The target is a DUF1080 domain-containing protein from Planctomycetota.

Target sequence: MRLEPLAALTLVAACAGSPEPSVVPLTEDDLRPGPWTQLFDGRGLGALVPTSFGGEGEVHVEDGALILPFGSPLTGVTYPGAFPTRDYELECAAARLSGSDFFCGLTFPVQDQHATLVLGGWGGTLTGLSCVDGEDASSNPTRRFVHFETGRDYHIRIRVGGGRLRCFLDEELIVDLALAAHDFSLRPEVQLNRPLGLSTFLTTGRVSALRYRRLKPGPE

Starting minibinder sequence: MTYLEILASMLRSNLEFFRKYAGDPDAEELERQIEQLLEDDDEEALRELQRELFRAMQEYGARLIAQ

Predicted structure:
């Protein structure tokens, strides 16, 4: 009689030993989404407030979209109202209209901390989260280089829940971090965008959607 | 932060990234220049330096993507 070796021979033969890569499906956190709340309705700033960086361009609405004009050097808006810090999703759609640096710096709560997802920074292509464990997007593991086509809307989804921070760019997972393993913080230049905000650096951006929804735990 | 302090801080961050990837031997001198220009409140010179640095950074980023 031959033992199923097993698990032990699987160790050896399944080349090795290590089974298939452990893939956690993106939806396994068991959180159920609630209804969307629109933070921008296409008609005016509503509760969004231009951020007083000190050299900002004049934020306005044009053709149903929020325009963050080229600033000297930053332009932004802030949502100062109550906003969840856990168990939520945040979505926006953003485009670079002109300029050559980040057209979307999306600042959001991560539990009792904050982070900024940067699209197209450091000369136009660097994308990632500032800051993870004290390091900005240019120097932490979330760094990646992406070509951003001027005038094209890019869709961003942030999911804070299930013990993880996940960020999606056109539904591609680009950030996936365990909340318990990291500290999150903001670069000093964008501190004024807390608790929730958008910014551009030497770049005109367009935001055509901004909304959030709460996530609820699954069945007890 | 004033807007010139923001600009200088962002330029230092860009320069630090460029140093790490391009190995520029003059990066320490450029960092000293940024500090001096900020201390001198020389906005025009800071913006000129910003434009030059951004051109180099865009070229570098394009090479990384093309790989």
């Amino acid at each position: 009689m031959r033992l199923e070796p097993l698990a032990a021979l699987t160790l050896v033969a399944a080349c090795a030993g290590s089974p298939e890569p452990s893939v956690v499906p993106l939806t396994e956190d068991d959180l159920r989404p609630g209804p969307w709340t629109q933070l921008f309705d296409g008609r005016g700033l509503g509760a969004l407030v231009p951020t007083s960086f000190g050299g900002e361009g004049e934020v306005h609405v044009e053709d149903g979209a929020l325009i963050l004009p080229f600033g000297s050097p930053l332009t932004g808006v802030t949502y100062p109202g109550a906003f969840p810090t856990r168990d939520y999703e945040l979505e926006c759609a953003a485009a670079r209209l002109s300029g050559s640096d980040f057209f979307c710096g999306l600042t959001f709560p991560v539990q009792d901390q904050h982070a900024t997802l940067v699209l197209g920074g450091w000369g136009g292509t660097l994308t990632g989260l500032s800051c993870v464990d004290g390091e900005d997007a240019s120097s932490n593991p979330t760094r990646r280089f992406v070509h951003f086509e001027t005038g094209r809307d890019y869709h961003i989804r942030i999911r804070v829940g299930g013990g993880r921070l996940r960020c999606f760019l056109d539904e591609e997972l680009i950030v996936d971090l365990a909340l318990a393993a990291h500290d999150f913080s903001l670069r000093p230049e964008v501190q004024l965008n807390r608790p929730l905000g958008l910014s551009t650096f030497l770049t005109t951006g367009r935001v055509s959607a901004l909304r959030y929804r709460r996530l609820k735990p699954g069945p007890e | 932060m004033t807007y010139l302090e923001i600009l200088a801080s962002m330029l230092r961050s860009n320069l630090e990234f460029f140093r790490k990837y391009a190995g520029d031997p003059d990066a320490e001198e450029l960092e000293r220049q940024i500090e001096q220009l900020l201390e001198d409140d020389d906005e025009e010179a800071l913006r000129e330096l910003q434009r030059e640095l951004f051109r180099a950074m865009q070229e570098y980023g394009a090479r990384l993507i093309a790989q």

However plausible they seem, the structures and binding effects described here are computed predictions, not measurements.

## Position 3

Q: Is the candidate with Y to P at position 3 an improvement over the starting binder?

A: Yes, it is a predicted improvement, and it becomes the parent, the design that further swaps build on. In the binder's first helix, Y3 lies against target G54 and S72. P3 keeps only G54, and binder M10 loses touch with target L74. These losses do not explain the gain, but proline often suits the first turn of a helix and may steady it.

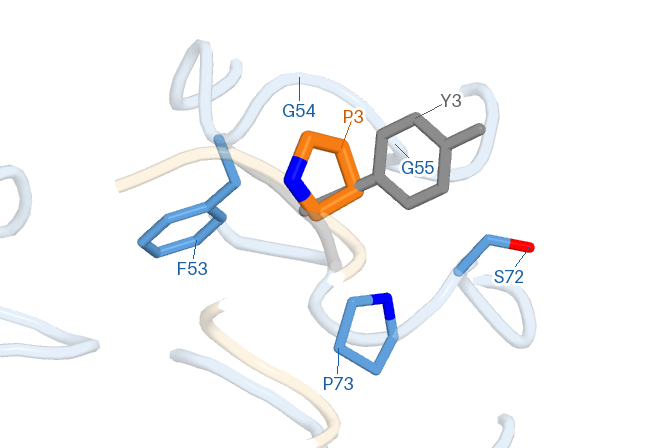
Y to P at position 3, with the old side chain gray, the new one orange, and target residues including G54 and S72 blue. Dashes in these pictures mark polar contacts in a single prediction; the text goes by what most predictions agree on, which may be fewer bonds.

## Position 54

Q: How would binding shift if the binder took on F to N at position 54?

A: It is predicted to strengthen, and the swap joins the parent. In the third helix, binder F54 rests against target D101, F201 and L202, whereas N54 hydrogen-bonds to target S100 and D101. A small amide probably suits this polar loop better than an aromatic ring does. Binder F17 also trades target W122 for R143.

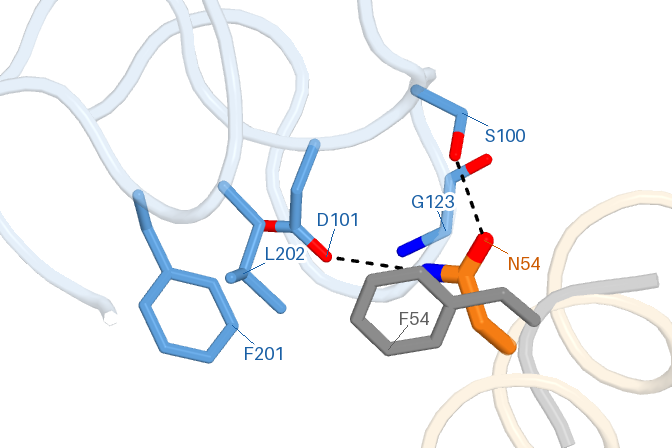
F to N at position 54, with target S100, D101, F201 and L202.

## Positions 61 and 64

Q: Could G to R at position 61, with L to F at position 64, cost the binder some of its grip?

A: Yes, the predicted grip loosens greatly. In the parent's third helix, G61 grazes target T125 and F145, and L64 leans on that same F145. The candidate cannot be placed reliably on the target. Arginine may not fit where glycine sits, though either swap could be responsible.

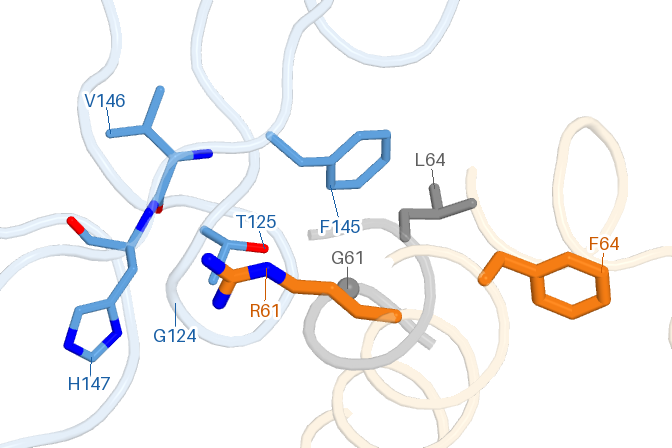
G to R at position 61 and L to F at position 64, overlaid on the parent's pose near target T125 and F145.

## Position 58

Q: Does Q to N at position 58 improve on the parent?

A: No, it is a large predicted step backward. Binder Q58 reaches from the third helix to target G123, while the candidate has no dependable modelled position. Asparagine keeps the amide but is one carbon shorter, so reach may matter, as may its weaker tendency to form a helix.

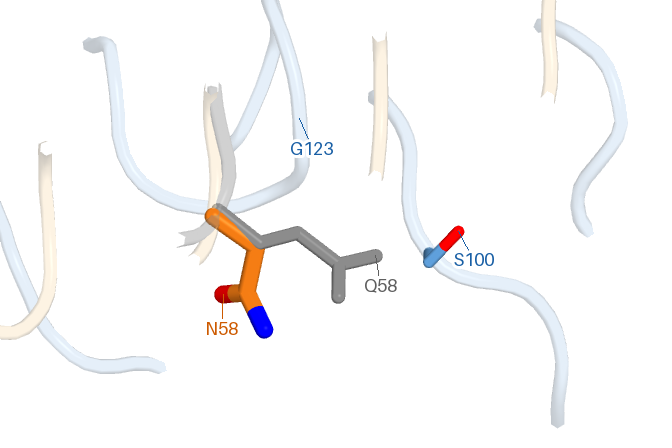
Q to N at position 58, overlaid on the parent's pose near target S100 and G123.

## Position 58 again

Q: How would binding shift with Q to R at position 58?

A: It is not expected to shift, and the parent keeps Q58. Binder R58 still meets target G123 and adds a hydrogen bond to target S100, while binder N14 loses target W122. A long, helix-friendly side chain seems acceptable here, although the added bond brings no clear benefit.

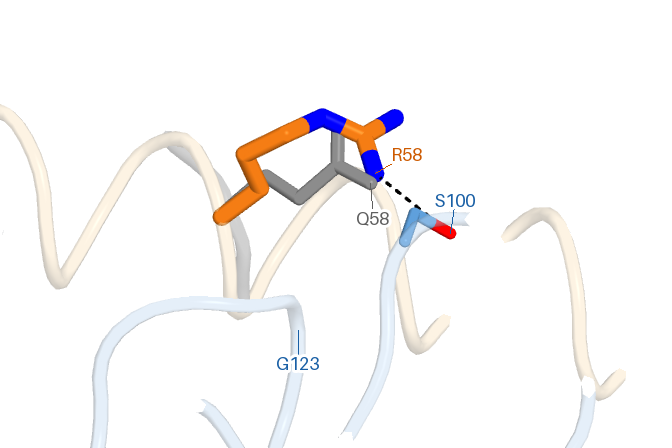
Q to R at position 58, with target S100 and G123.

## Positions 6 and 9

Q: Could I to L at position 6, with S to H at position 9, loosen the binder's grip?

A: No, the modelled grip stays about as before, and neither swap is kept. In the first helix, L6 touches target P73, L74 and E189, just as I6 does. Binder H9 preserves serine's hydrogen bond to target E189 and also reaches P188. Several neighbouring contacts change, but both positions keep their roles, which may explain the even result.

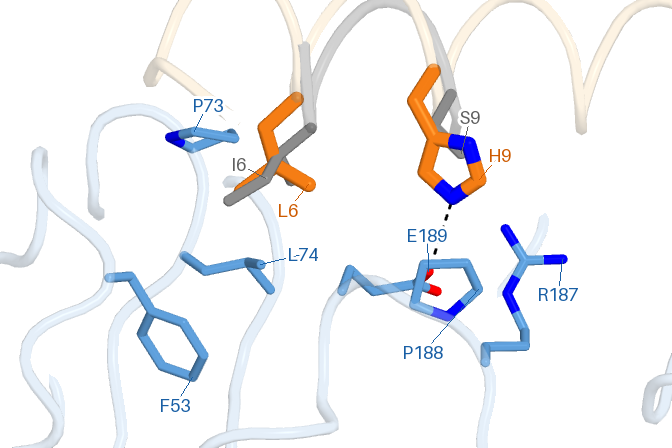
I to L at position 6 and S to H at position 9, with target P73, L74, P188 and E189.

## Position 60

Q: Is the candidate with Y to G at position 60 an improvement over the parent?

A: No, it is predicted to be far worse. Binder Y60, in the third helix, lies against target F145, while G60 makes no lasting contact. Gains elsewhere, such as binder M10 meeting target L74, do not compensate. Glycine removes bulk and makes the backbone more flexible, which may unsettle the helix.

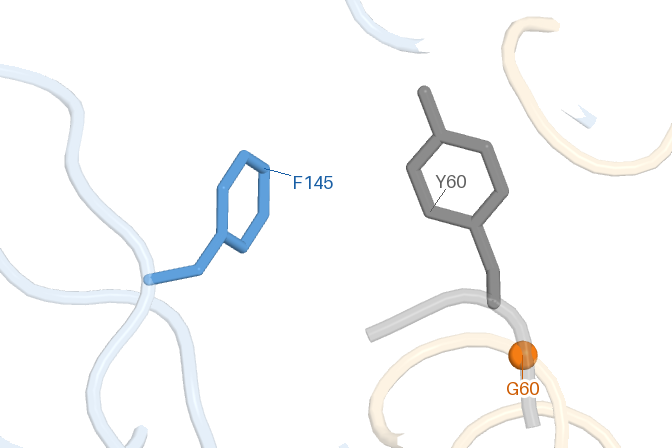
Y to G at position 60, with target F145.

## Positions 3 and 9

Q: How would binding shift with P to H at position 3 and S to K at position 9?

A: It is predicted to weaken sharply. Binder H3 touches target G54 and S72, as the original tyrosine does. Binder K9 rests on target P188 and gives up the hydrogen bond to E189, despite having the complementary charge. Losing that bond, the proline or both could account for the drop.

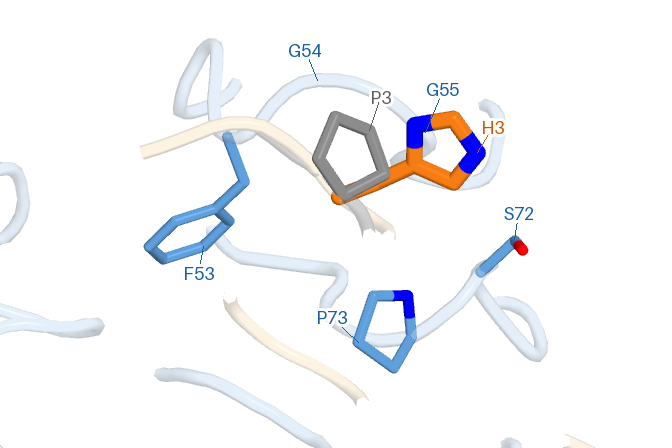
P to H at position 3, with target G54, S72 and P73.

## Positions 3 and 47

Q: Could P to V at position 3, with R to E at position 47, cost the binder some grip?

A: Yes, the computed grip loosens. Binder V3 keeps the contact with target G54, and E47 in the third helix hydrogen-bonds to target S72, as R47 does. The contacts leave the decline unexplained, and the loss of proline cannot be separated from the charge reversal.

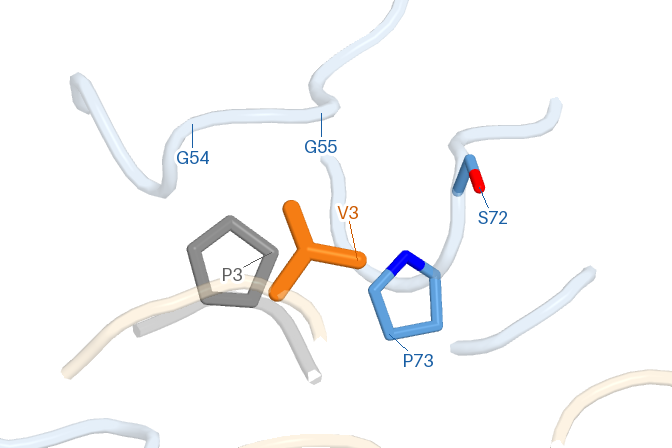
P to V at position 3, with the parent overlaid on the candidate's pose near target G54 and S72.

## Position 21

Q: Does Y to H at position 21 improve on the parent?

A: No, it is predicted to be on par, so Y21 stays. This first-helix tyrosine only brushes target S138, S139 and R143, and histidine is similarly light on S138 and R143. With so little contact, the choice of ring probably matters little.

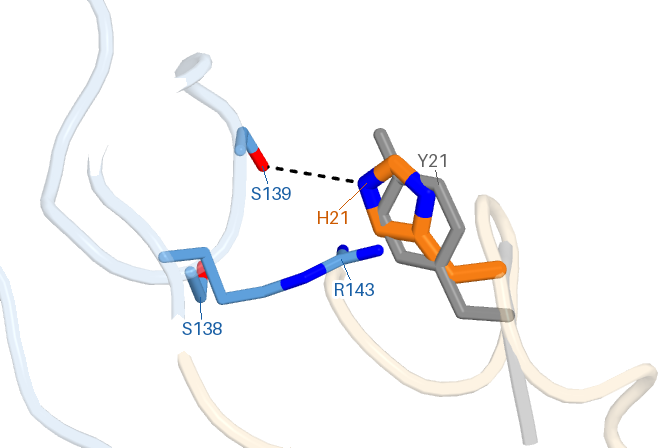
Y to H at position 21, with target S138, S139 and R143.

## Positions 9 and 61

Q: How would binding shift if the binder took on S to A at position 9 and G to L at position 61?

A: It is expected to weaken greatly, and no trustworthy bound arrangement emerges. Alanine lacks the hydroxyl that binder S9 offers target E189, while leucine adds bulk where binder G61 skims target T125 and F145. Both candidates that enlarge position 61 fare badly, which suggests crowding, but each carries a second swap.

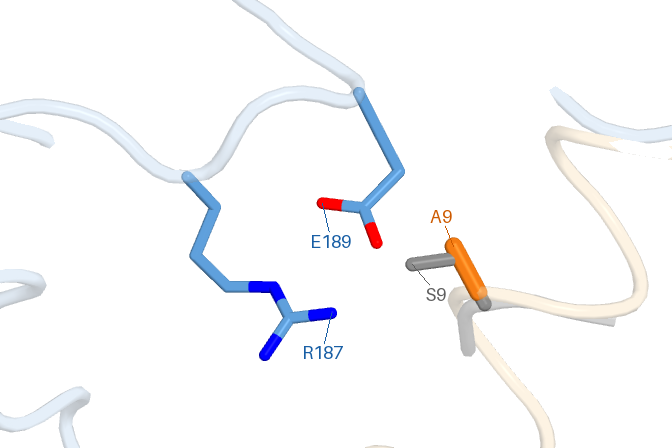
S to A at position 9, overlaid on the parent's pose near target R187 and E189.

## Position 43

Q: Could E to R at position 43 cost the binder some of its grip?

A: Yes, the predicted grip loosens. Neither side chain at this third-helix position touches the target consistently, so direct contacts offer no explanation. Reversing the charge may disturb electrostatics within the binder or between the two proteins.

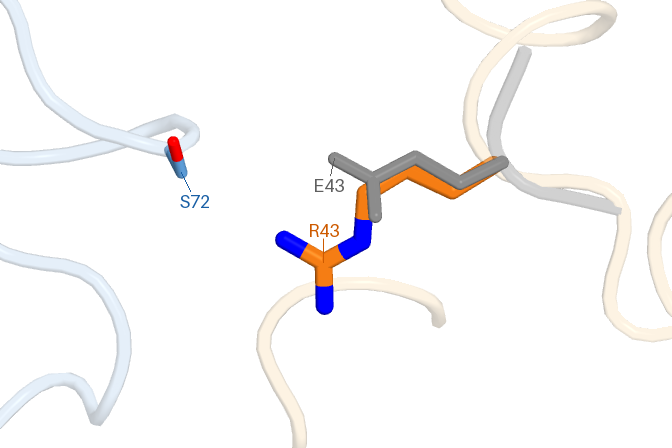
E to R at position 43, with target S72.

## Positions 13 and 58

Q: Is the candidate with S to L at position 13 and Q to M at position 58 an improvement?

A: No, it is a major predicted setback, and its placement on the target is uncertain. Binder S13, in the first helix, hydrogen-bonds to target W122, D136 and R187. Leucine's larger, nonpolar side chain cannot make such bonds, which is a plausible cause. Replacing binder Q58 beside target G123 may also contribute.

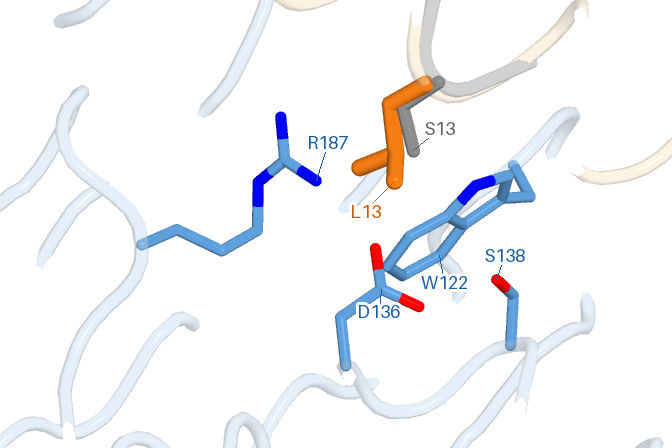
S to L at position 13, overlaid on the parent's pose near target W122, D136 and R187.

## Position 60 again

Q: How would binding shift with Y to L at position 60?

A: It is predicted to stay about level, and the parent keeps Y60. Binder L60 loses tyrosine's steady contact with target F145, so that contact appears dispensable. The earlier drop with glycine more likely reflects lost bulk or helix stability, both of which leucine can supply.

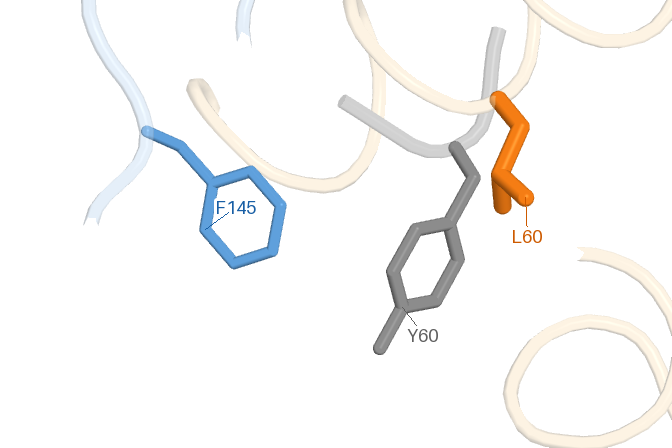
Y to L at position 60, with target F145.

## Positions 10 and 62

Q: Could M to F at position 10, with A to E at position 62, cost the binder some grip?

A: No, the modelled grip tightens, and both swaps join the parent. In the first helix, F10 keeps methionine's contacts with target F102, E189 and F201 and adds L74 and R187, apparently filling a partly hydrophobic site more fully. In the third helix, A62 has no regular partner, whereas E62 lies against target T125 and hydrogen-bonds to H147. Either swap, or both, could provide the gain.

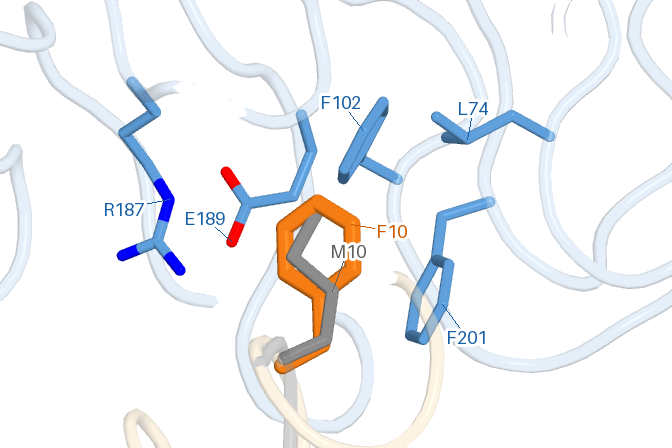
M to F at position 10, with target L74, F102, R187, E189 and F201.

## Position 21 again

Q: Does Y to D at position 21 improve on the new parent?

A: No, it is on par in the prediction and is not kept. Binder Y21 now rests on target S139, while D21 forms a salt bridge with target R143. However, binder F17 loses that arginine, and binder S13 loses its hydrogen bond to target W122. These changes may cancel out.

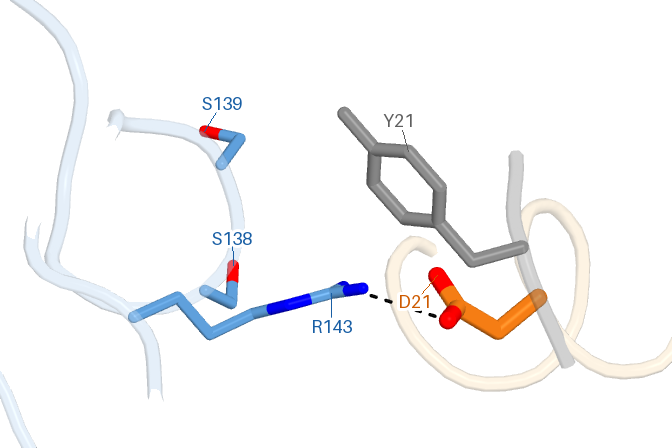
Y to D at position 21, with target S138, S139 and R143.

## Position 58 revisited

Q: How would binding shift with Q to N at position 58, now that the parent carries F10 and E62?

A: It is again predicted to weaken greatly. Binder Q58 still sits against target G123, and the candidate finds no convincing placement. The same result in two parents, alongside the tolerated arginine, suggests a need for length or helix-forming tendency here.

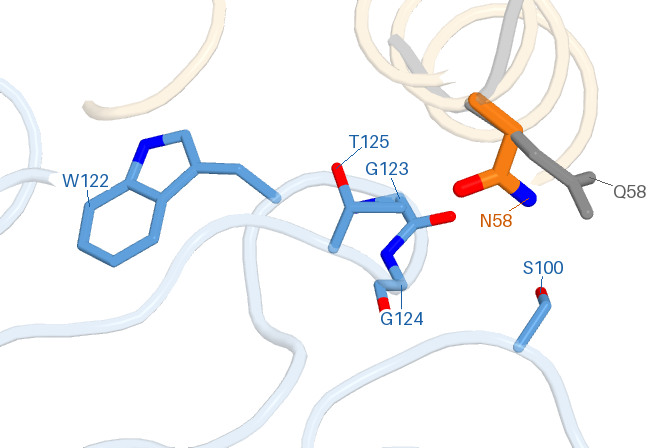
Q to N at position 58, overlaid on the parent's pose near target S100, W122 and G123.

## The best design

The best design carries Y to P at position 3, M to F at position 10, F to N at position 54 and A to E at position 62. It is predicted to bind far better than the starting binder, and its interface is modelled with confidence.

Final sequence: MTPLEILASFLRSNLEFFRKYAGDPDAEELERQIEQLLEDDDEEALRELQRELNRAMQEYGERLIAQ

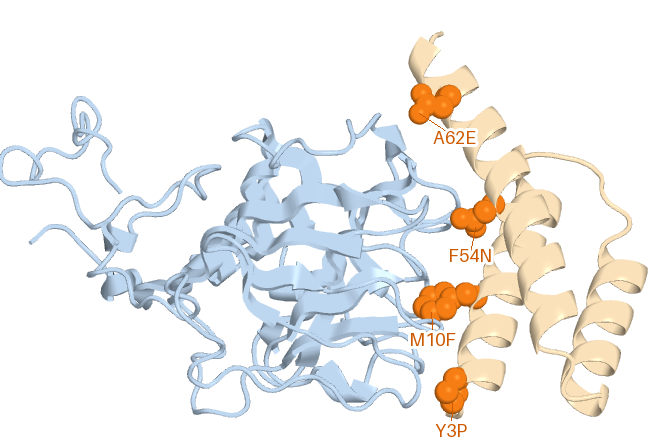
The whole final complex, with the target pale blue, the binder pale orange and the side chains that differ from the start as orange spheres.

## What this target wants from a binder

In the binder's first helix, the predictions favor proline at position 3 and hydrophobic side chains at positions 6 and 10, which together cover target P73, L74, F102 and F201. They appear to favor a hydrogen-bond donor such as serine or histidine at position 9 for target E189, and a small polar residue at position 13 for target W122, D136 and R187. Position 21 accepts varied side chains.

In the third helix, they favor asparagine at position 54 for target D101 and the backbone of S100, a long polar side chain at position 58, and tyrosine or leucine at position 60. Glutamate at position 62 reaches target H147, although it is tested only alongside F10. Binder F17 and I65 also cover target F145, and binder M57 covers target W122, but these positions are never varied.

The predictions argue against asparagine at position 58, glycine at position 60 and arginine at position 43. On the weaker evidence of paired swaps, they also discourage bulk at position 61, leucine at position 13, lysine or alanine at position 9, and glutamate at position 47.